The target is Toll-like receptor 3 from Rotaria magnacalcarata, possibly a single domain of it.

Target sequence: MANLWSLSMLYLSNSKLTTLPVAIGKIKSLTCINLDNSTNICSIQSINGLPNLHMLSTLNCGITNILLNLPNICYLDMSNNRLTNLVGIKTLAQIQQIKEFASLRINNNTLADLPSVIYNITALVYLDIRNNLFSKSKLTKIVAEFKVSNPSLIFFY

Starting minibinder: MSNSEKLTPRLVARIHKKDGSVNQIFALLDDNGELIALAQRYVPPGEPTEYEEYLEDYNFEYEEGDDVDFGDDDFAPYKEVAEEIAKKKQ

All structures and outcomes here are computed, and none has been checked by experiment.

Round 1 mutates the binder from S to A at position 2, L to E at 28 and D to T at 72. Strand residue L28 packs against target L7, while S2 grazes target L17 and D72 grazes target N34 and D36. The predicted interaction suffers badly. No reliable pose emerges, perhaps because a charge replaces a hydrophobic contact.

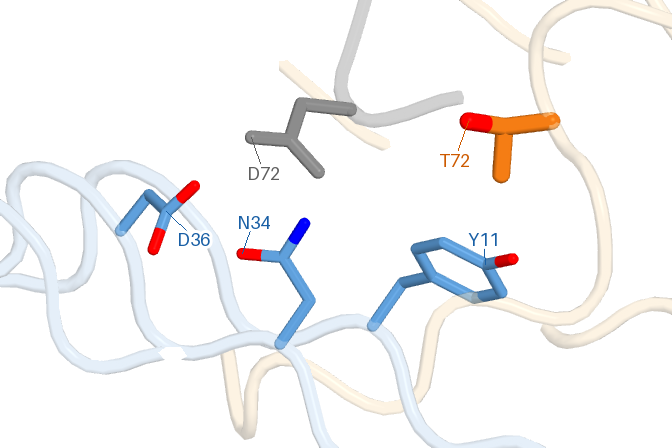
D to T at 72, overlaid on the parent pose near target Y11, N34 and D36, with the old side chain gray, the new orange and target residues blue. Each close-up shows one of several predicted models, with close polar atoms joined by dashes; the text follows the consensus of the predictions, so the two can differ.

Round 2 tries K to G at position 6 and F to V at 75. K6 brushes target A23, and helix residue F75 rests on target Y11. The binder is predicted to bind less strongly. Its placement becomes uncertain; valine may be too short to replace the ring, or glycine may loosen the loop.

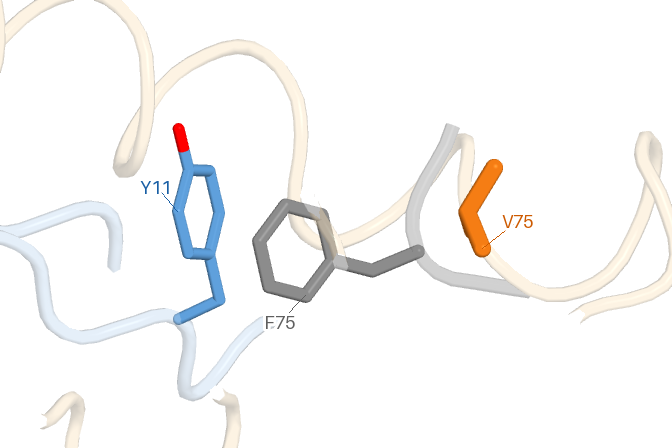
F to V at 75, overlaid on the parent pose beside target Y11.

Round 3 pairs L to E at position 28, the contact with target L7, with F to T at 70, a loop residue skimming target Y11. This is likely a much poorer binder than the parent sequence. Again there is no dependable pose. Sharing E28 with round 1 makes that charge the main suspect, though it is never tested alone.

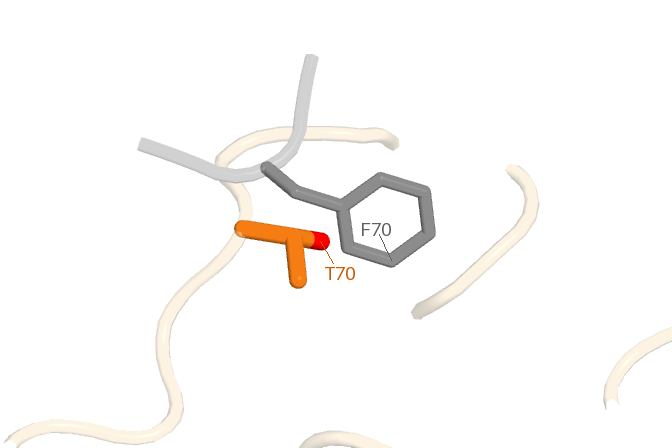
F to T at 70, overlaid on the parent pose, with no target residue close enough to draw.

Round 4 introduces E to D at position 61, D to P at 74 and Y to L at 78. None of the old residues holds a steady target contact. The predicted verdict is a large improvement, and this variant becomes the parent sequence. The pose shifts: P74 packs on target M9 and L78 on target Y11, while D61 stays out of contact. Binder F75 gains target C32 and I33, and binder S4 forms a backbone hydrogen bond with target A23. Less polar side chains may let the helix settle onto the target's strands, but no single mutation can be credited.

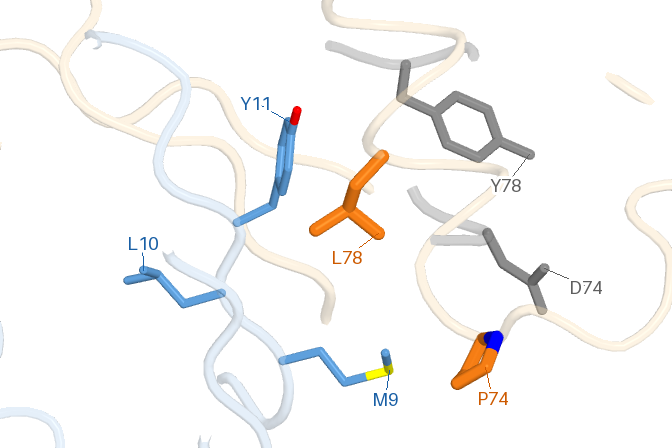
Y to L at 78 and D to P at 74, with the old binder overlaid on the new pose near target M9, L10 and Y11.

Round 5 changes S to G at position 4 and I to D at 36. S4 bonds to the backbone of target A23; strand residue I36 pairs with the backbone of target S13 and N14 and packs on target L17 and P21. The modelled interaction suffers greatly. In a shifted pose, G4 lets go and D36 only grazes target L12, S15 and L17. Aspartate probably suits neither the strand nor its nonpolar neighbors, and glycine may add disorder.

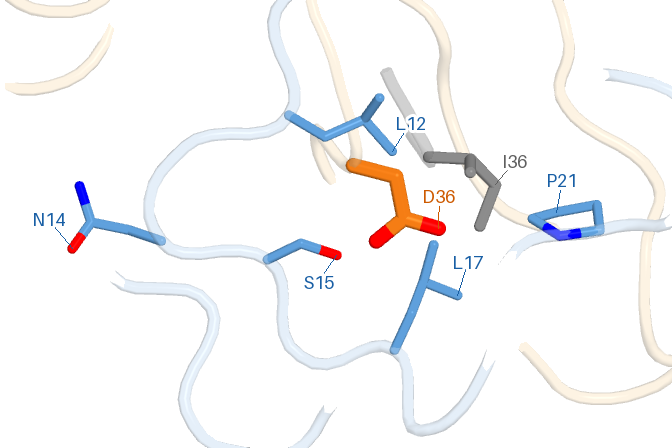
I to D at 36, with target L12, N14, S15, L17 and P21.

Round 6 makes S to M at position 4, the partner of target A23, and Q to F at 40, which hydrogen-bonds with target S8 and M9 and packs on M9. Predicted binding strength is essentially unchanged, so the parent sequence stays. Both keep their backbone pairing, which may explain the tolerance. M4 adds packing on target P21, but binder I36 loses it, and F40 drops an additional hydrogen bond to S8.

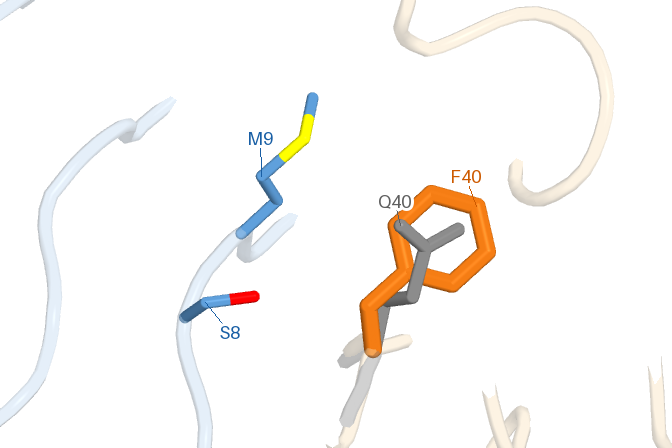
Q to F at 40, with target S8 and M9.

Round 7 combines I to R at position 36, E to D at 53 and K to L at 79. I36 lies against target L17 and P21, K79 leans on target Y11, and E53 has no steady contact. The result is likely a far poorer binder. No trustworthy pose is found. A charge at 36 again seems a poor match for nonpolar partners, although losing K79 could also matter.

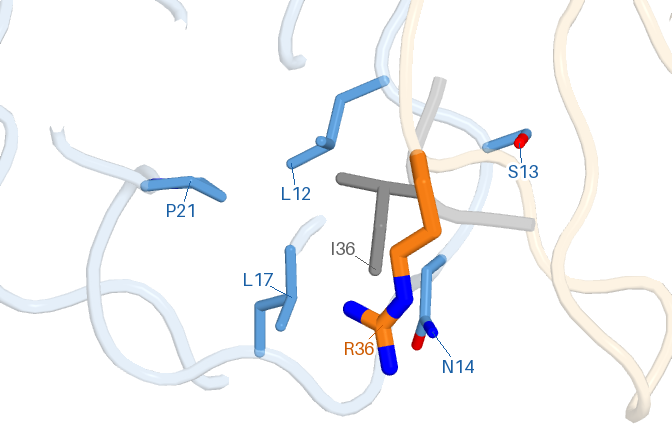
I to R at 36, overlaid on the parent pose near target L12, S13, N14, L17 and P21.

Round 8 alters loop residues: E to S at position 5, L to F at 7 and L to M at 35. Binder L7 packs on target A23, E5 brushes target A23 and K26, and L35 brushes target S13 and N14. The computed verdict is impairment. F7 still meets A23 and S5 grazes it, but M35 loses touch. Binder P9 releases target L4, and binder I36 releases target L17 and P21, suggesting that the mutations disturb neighboring packing.

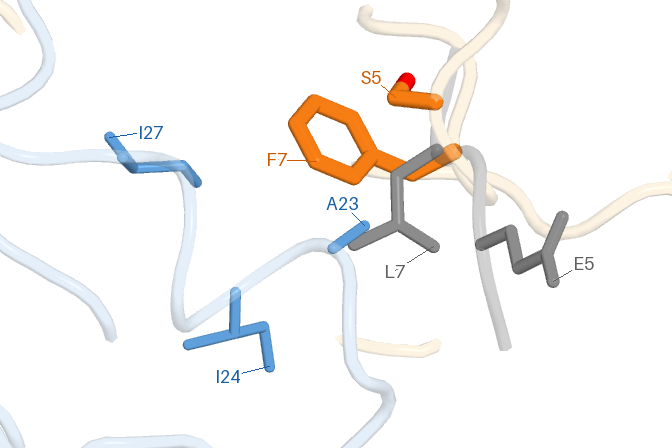
L to F at 7 and E to S at 5, with target A23, I24 and I27.

Round 9 tests F to L at position 26 and Q to R at 40. F26 packs on target L7, and Q40 pairs with target S8 and M9. The predicted interaction deteriorates sharply. With no reliable pose, the cause is uncertain: leucine may underfill the space by L7, or arginine may put an unwelcome charge beside M9.

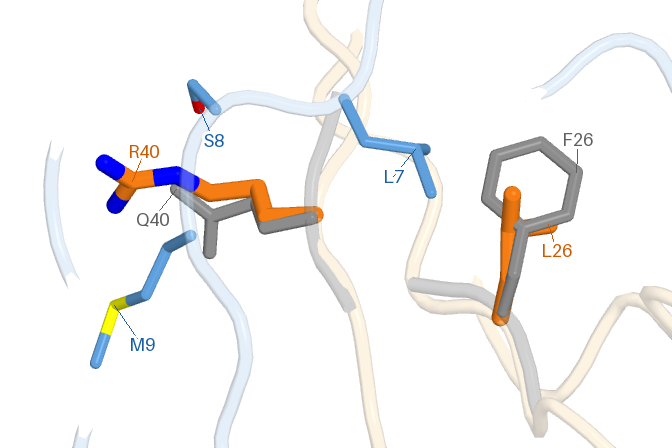
Q to R at 40 and F to L at 26, with target L7, S8 and M9.

Round 10 brings F to M at position 26, I to Y at 36 and A to W at 37. The old residues pack, respectively, on target L7, on L17 and P21, and on L10 and L12. The binder is expected to bind far less strongly. The complex has no settled arrangement. Two large rings may crowd the pairing strand, especially where only alanine sat, and the ring at 26 is lost too.

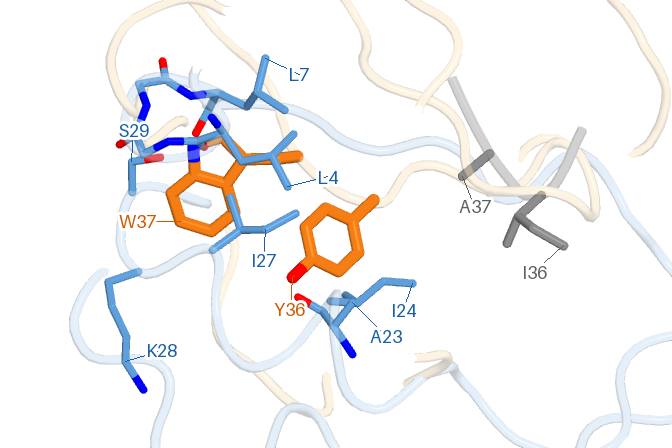
I to Y at 36 and A to W at 37, overlaid on the parent pose, with target residues including L4, W5, L7, I24 and I27.

Round 11 makes Q to L at position 40 and E to L at 80. Q40 pairs with target S8 and M9, whereas helix residue E80 has no steady contact. This is likely a better binder, and it becomes the parent sequence. L40 keeps the same hydrogen bonds and packing, and L80 remains off the interface, so the contacts do not explain the gain. Leucine might suit the nonpolar M9 better, or L80 might steady the helix.

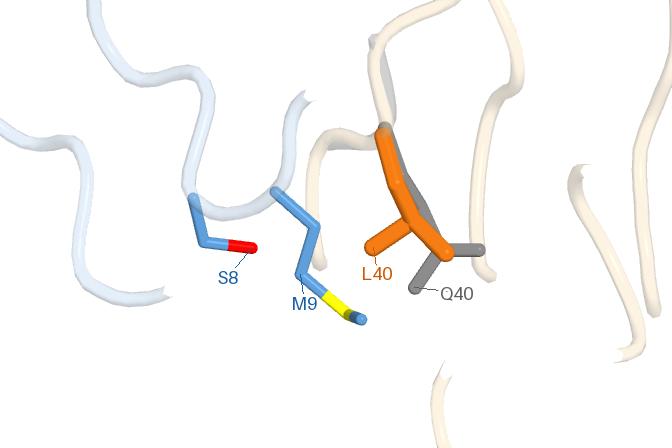
Q to L at 40, with target S8 and M9.

Round 12 tries E to M at position 5 and K to R at 6. E5 skims target V22, A23 and K26, and K6 skims A23. The predicted verdict is no real change, and neither is kept. M5 packs on target P21 and binder L7 gains target I24, while R6 makes no steady contact. Binder S4 loses its bond to target A23 and binder L28 leaves target L7, so gains and losses plausibly cancel.

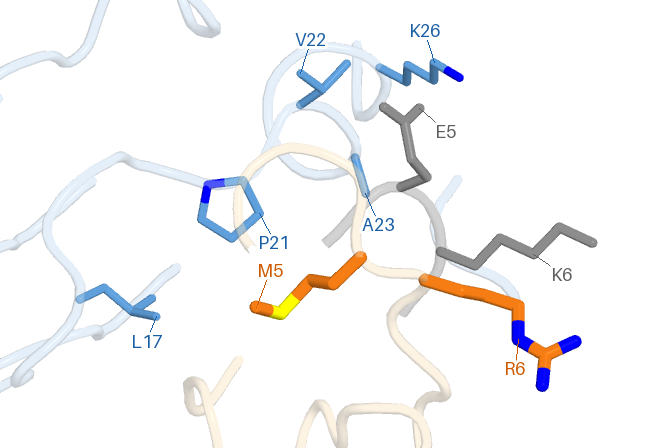
E to M at 5 and K to R at 6, with target L17, P21, V22, A23 and K26.

Round 13 combines L to M at position 40, F to V at 75 and L to Y at 78. L40 pairs with target S8 and M9, F75 spans target M9, Y11, C32, I33, N34 and M55, and L78 covers M9 and Y11. The modelled interaction suffers heavily. V75 retains only Y11, and M40 loses a hydrogen bond to S8. Y78 keeps its packing and adds a hydrogen bond to the M9 backbone. Losing the broad reach of F75 is the likeliest cause, consistent with round 2.

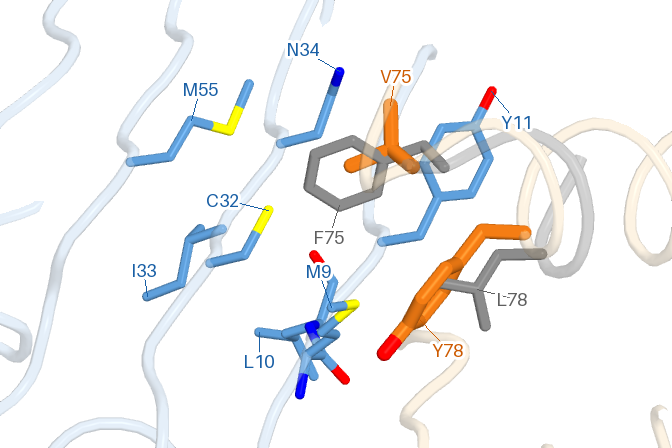
F to V at 75 and L to Y at 78, with target M9, L10, Y11, C32, I33, N34 and M55.

Round 14 changes K to I at position 6 and Y to M at 51, loop residues that brush target A23 and M1, respectively. The binder is predicted to bind about as strongly, and the parent sequence stands. I6 still grazes A23, M51 loses contact, and binder L28 slips off target L7. Both mutated sites seem too peripheral to matter much.

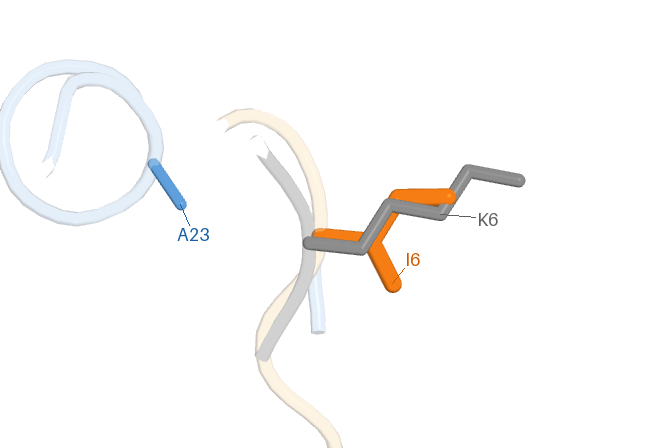
K to I at 6, with target A23.

Round 15 tests A to F at position 39 and L to V at 78. A39 packs on target L7, and L78 on target M9 and Y11. This is likely a poorer binder than the parent sequence. V78 keeps both partners and F39 adds target L10 and I24, but binder S4 and L7 lose target A23, and binder L28 loses target L7. The ring may wedge nearby contacts apart, or the shorter valine may pack less snugly.

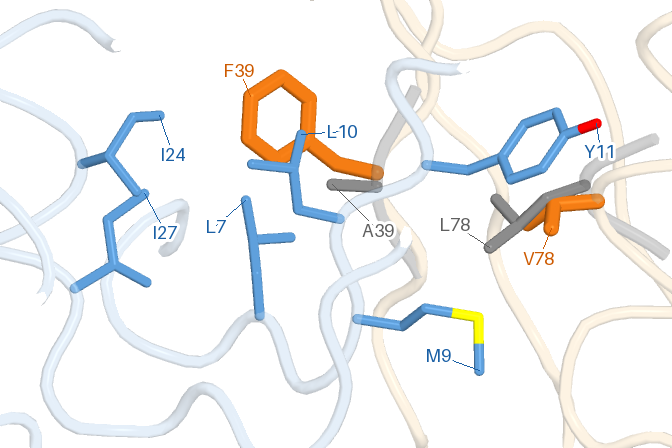
A to F at 39 and L to V at 78, with target L7, M9, L10, Y11, I24 and I27.

The best design is the round 11 variant, carrying D61, P74, L78, L40 and L80. It is predicted to bind far better than the start, with a confidently modelled interface.

Final sequence: MSNSEKLTPRLVARIHKKDGSVNQIFALLDDNGELIALALRYVPPGEPTEYEEYLEDYNFDYEEGDDVDFGDDPFAPLKLVAEEIAKKKQ

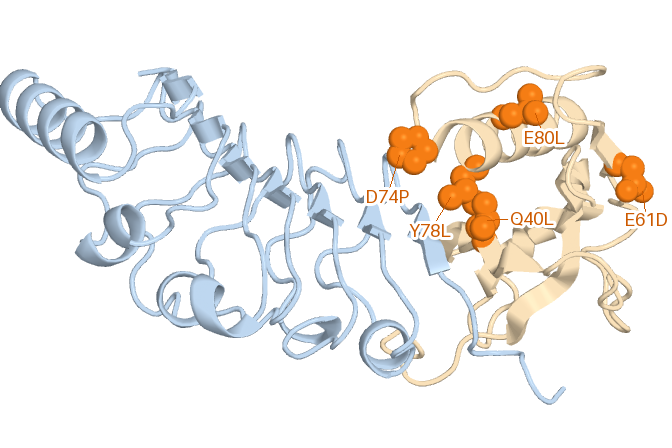
The final complex, with the target pale blue, the binder pale orange and side chains that differ from the start as orange spheres.

The predictions favor a binder strand that pairs through L38 and L40 with the backbone of target S8, M9 and Y11, backed by nonpolar side chains. Along it, they favor isoleucine at 36 against target L17, small residues at 37 and 39 against target L10, L12 and L7, and leucine at 40 against target M9. Binder F26 and L28 cover target L7, while binder S4 and L7 hold target A23. In the helix, the favored residues are a broad aromatic at 75, reaching from target M9 and Y11 to C32 and M55, and leucine at 78, with K79 also on Y11.

Since mutations always come in groups, the cautions are inferences: avoid charges at 28, 36 and 40, bulky rings at 37 and 39, and shrinking F26 or F75. Extra contacts are not expected to help when they cost existing ones.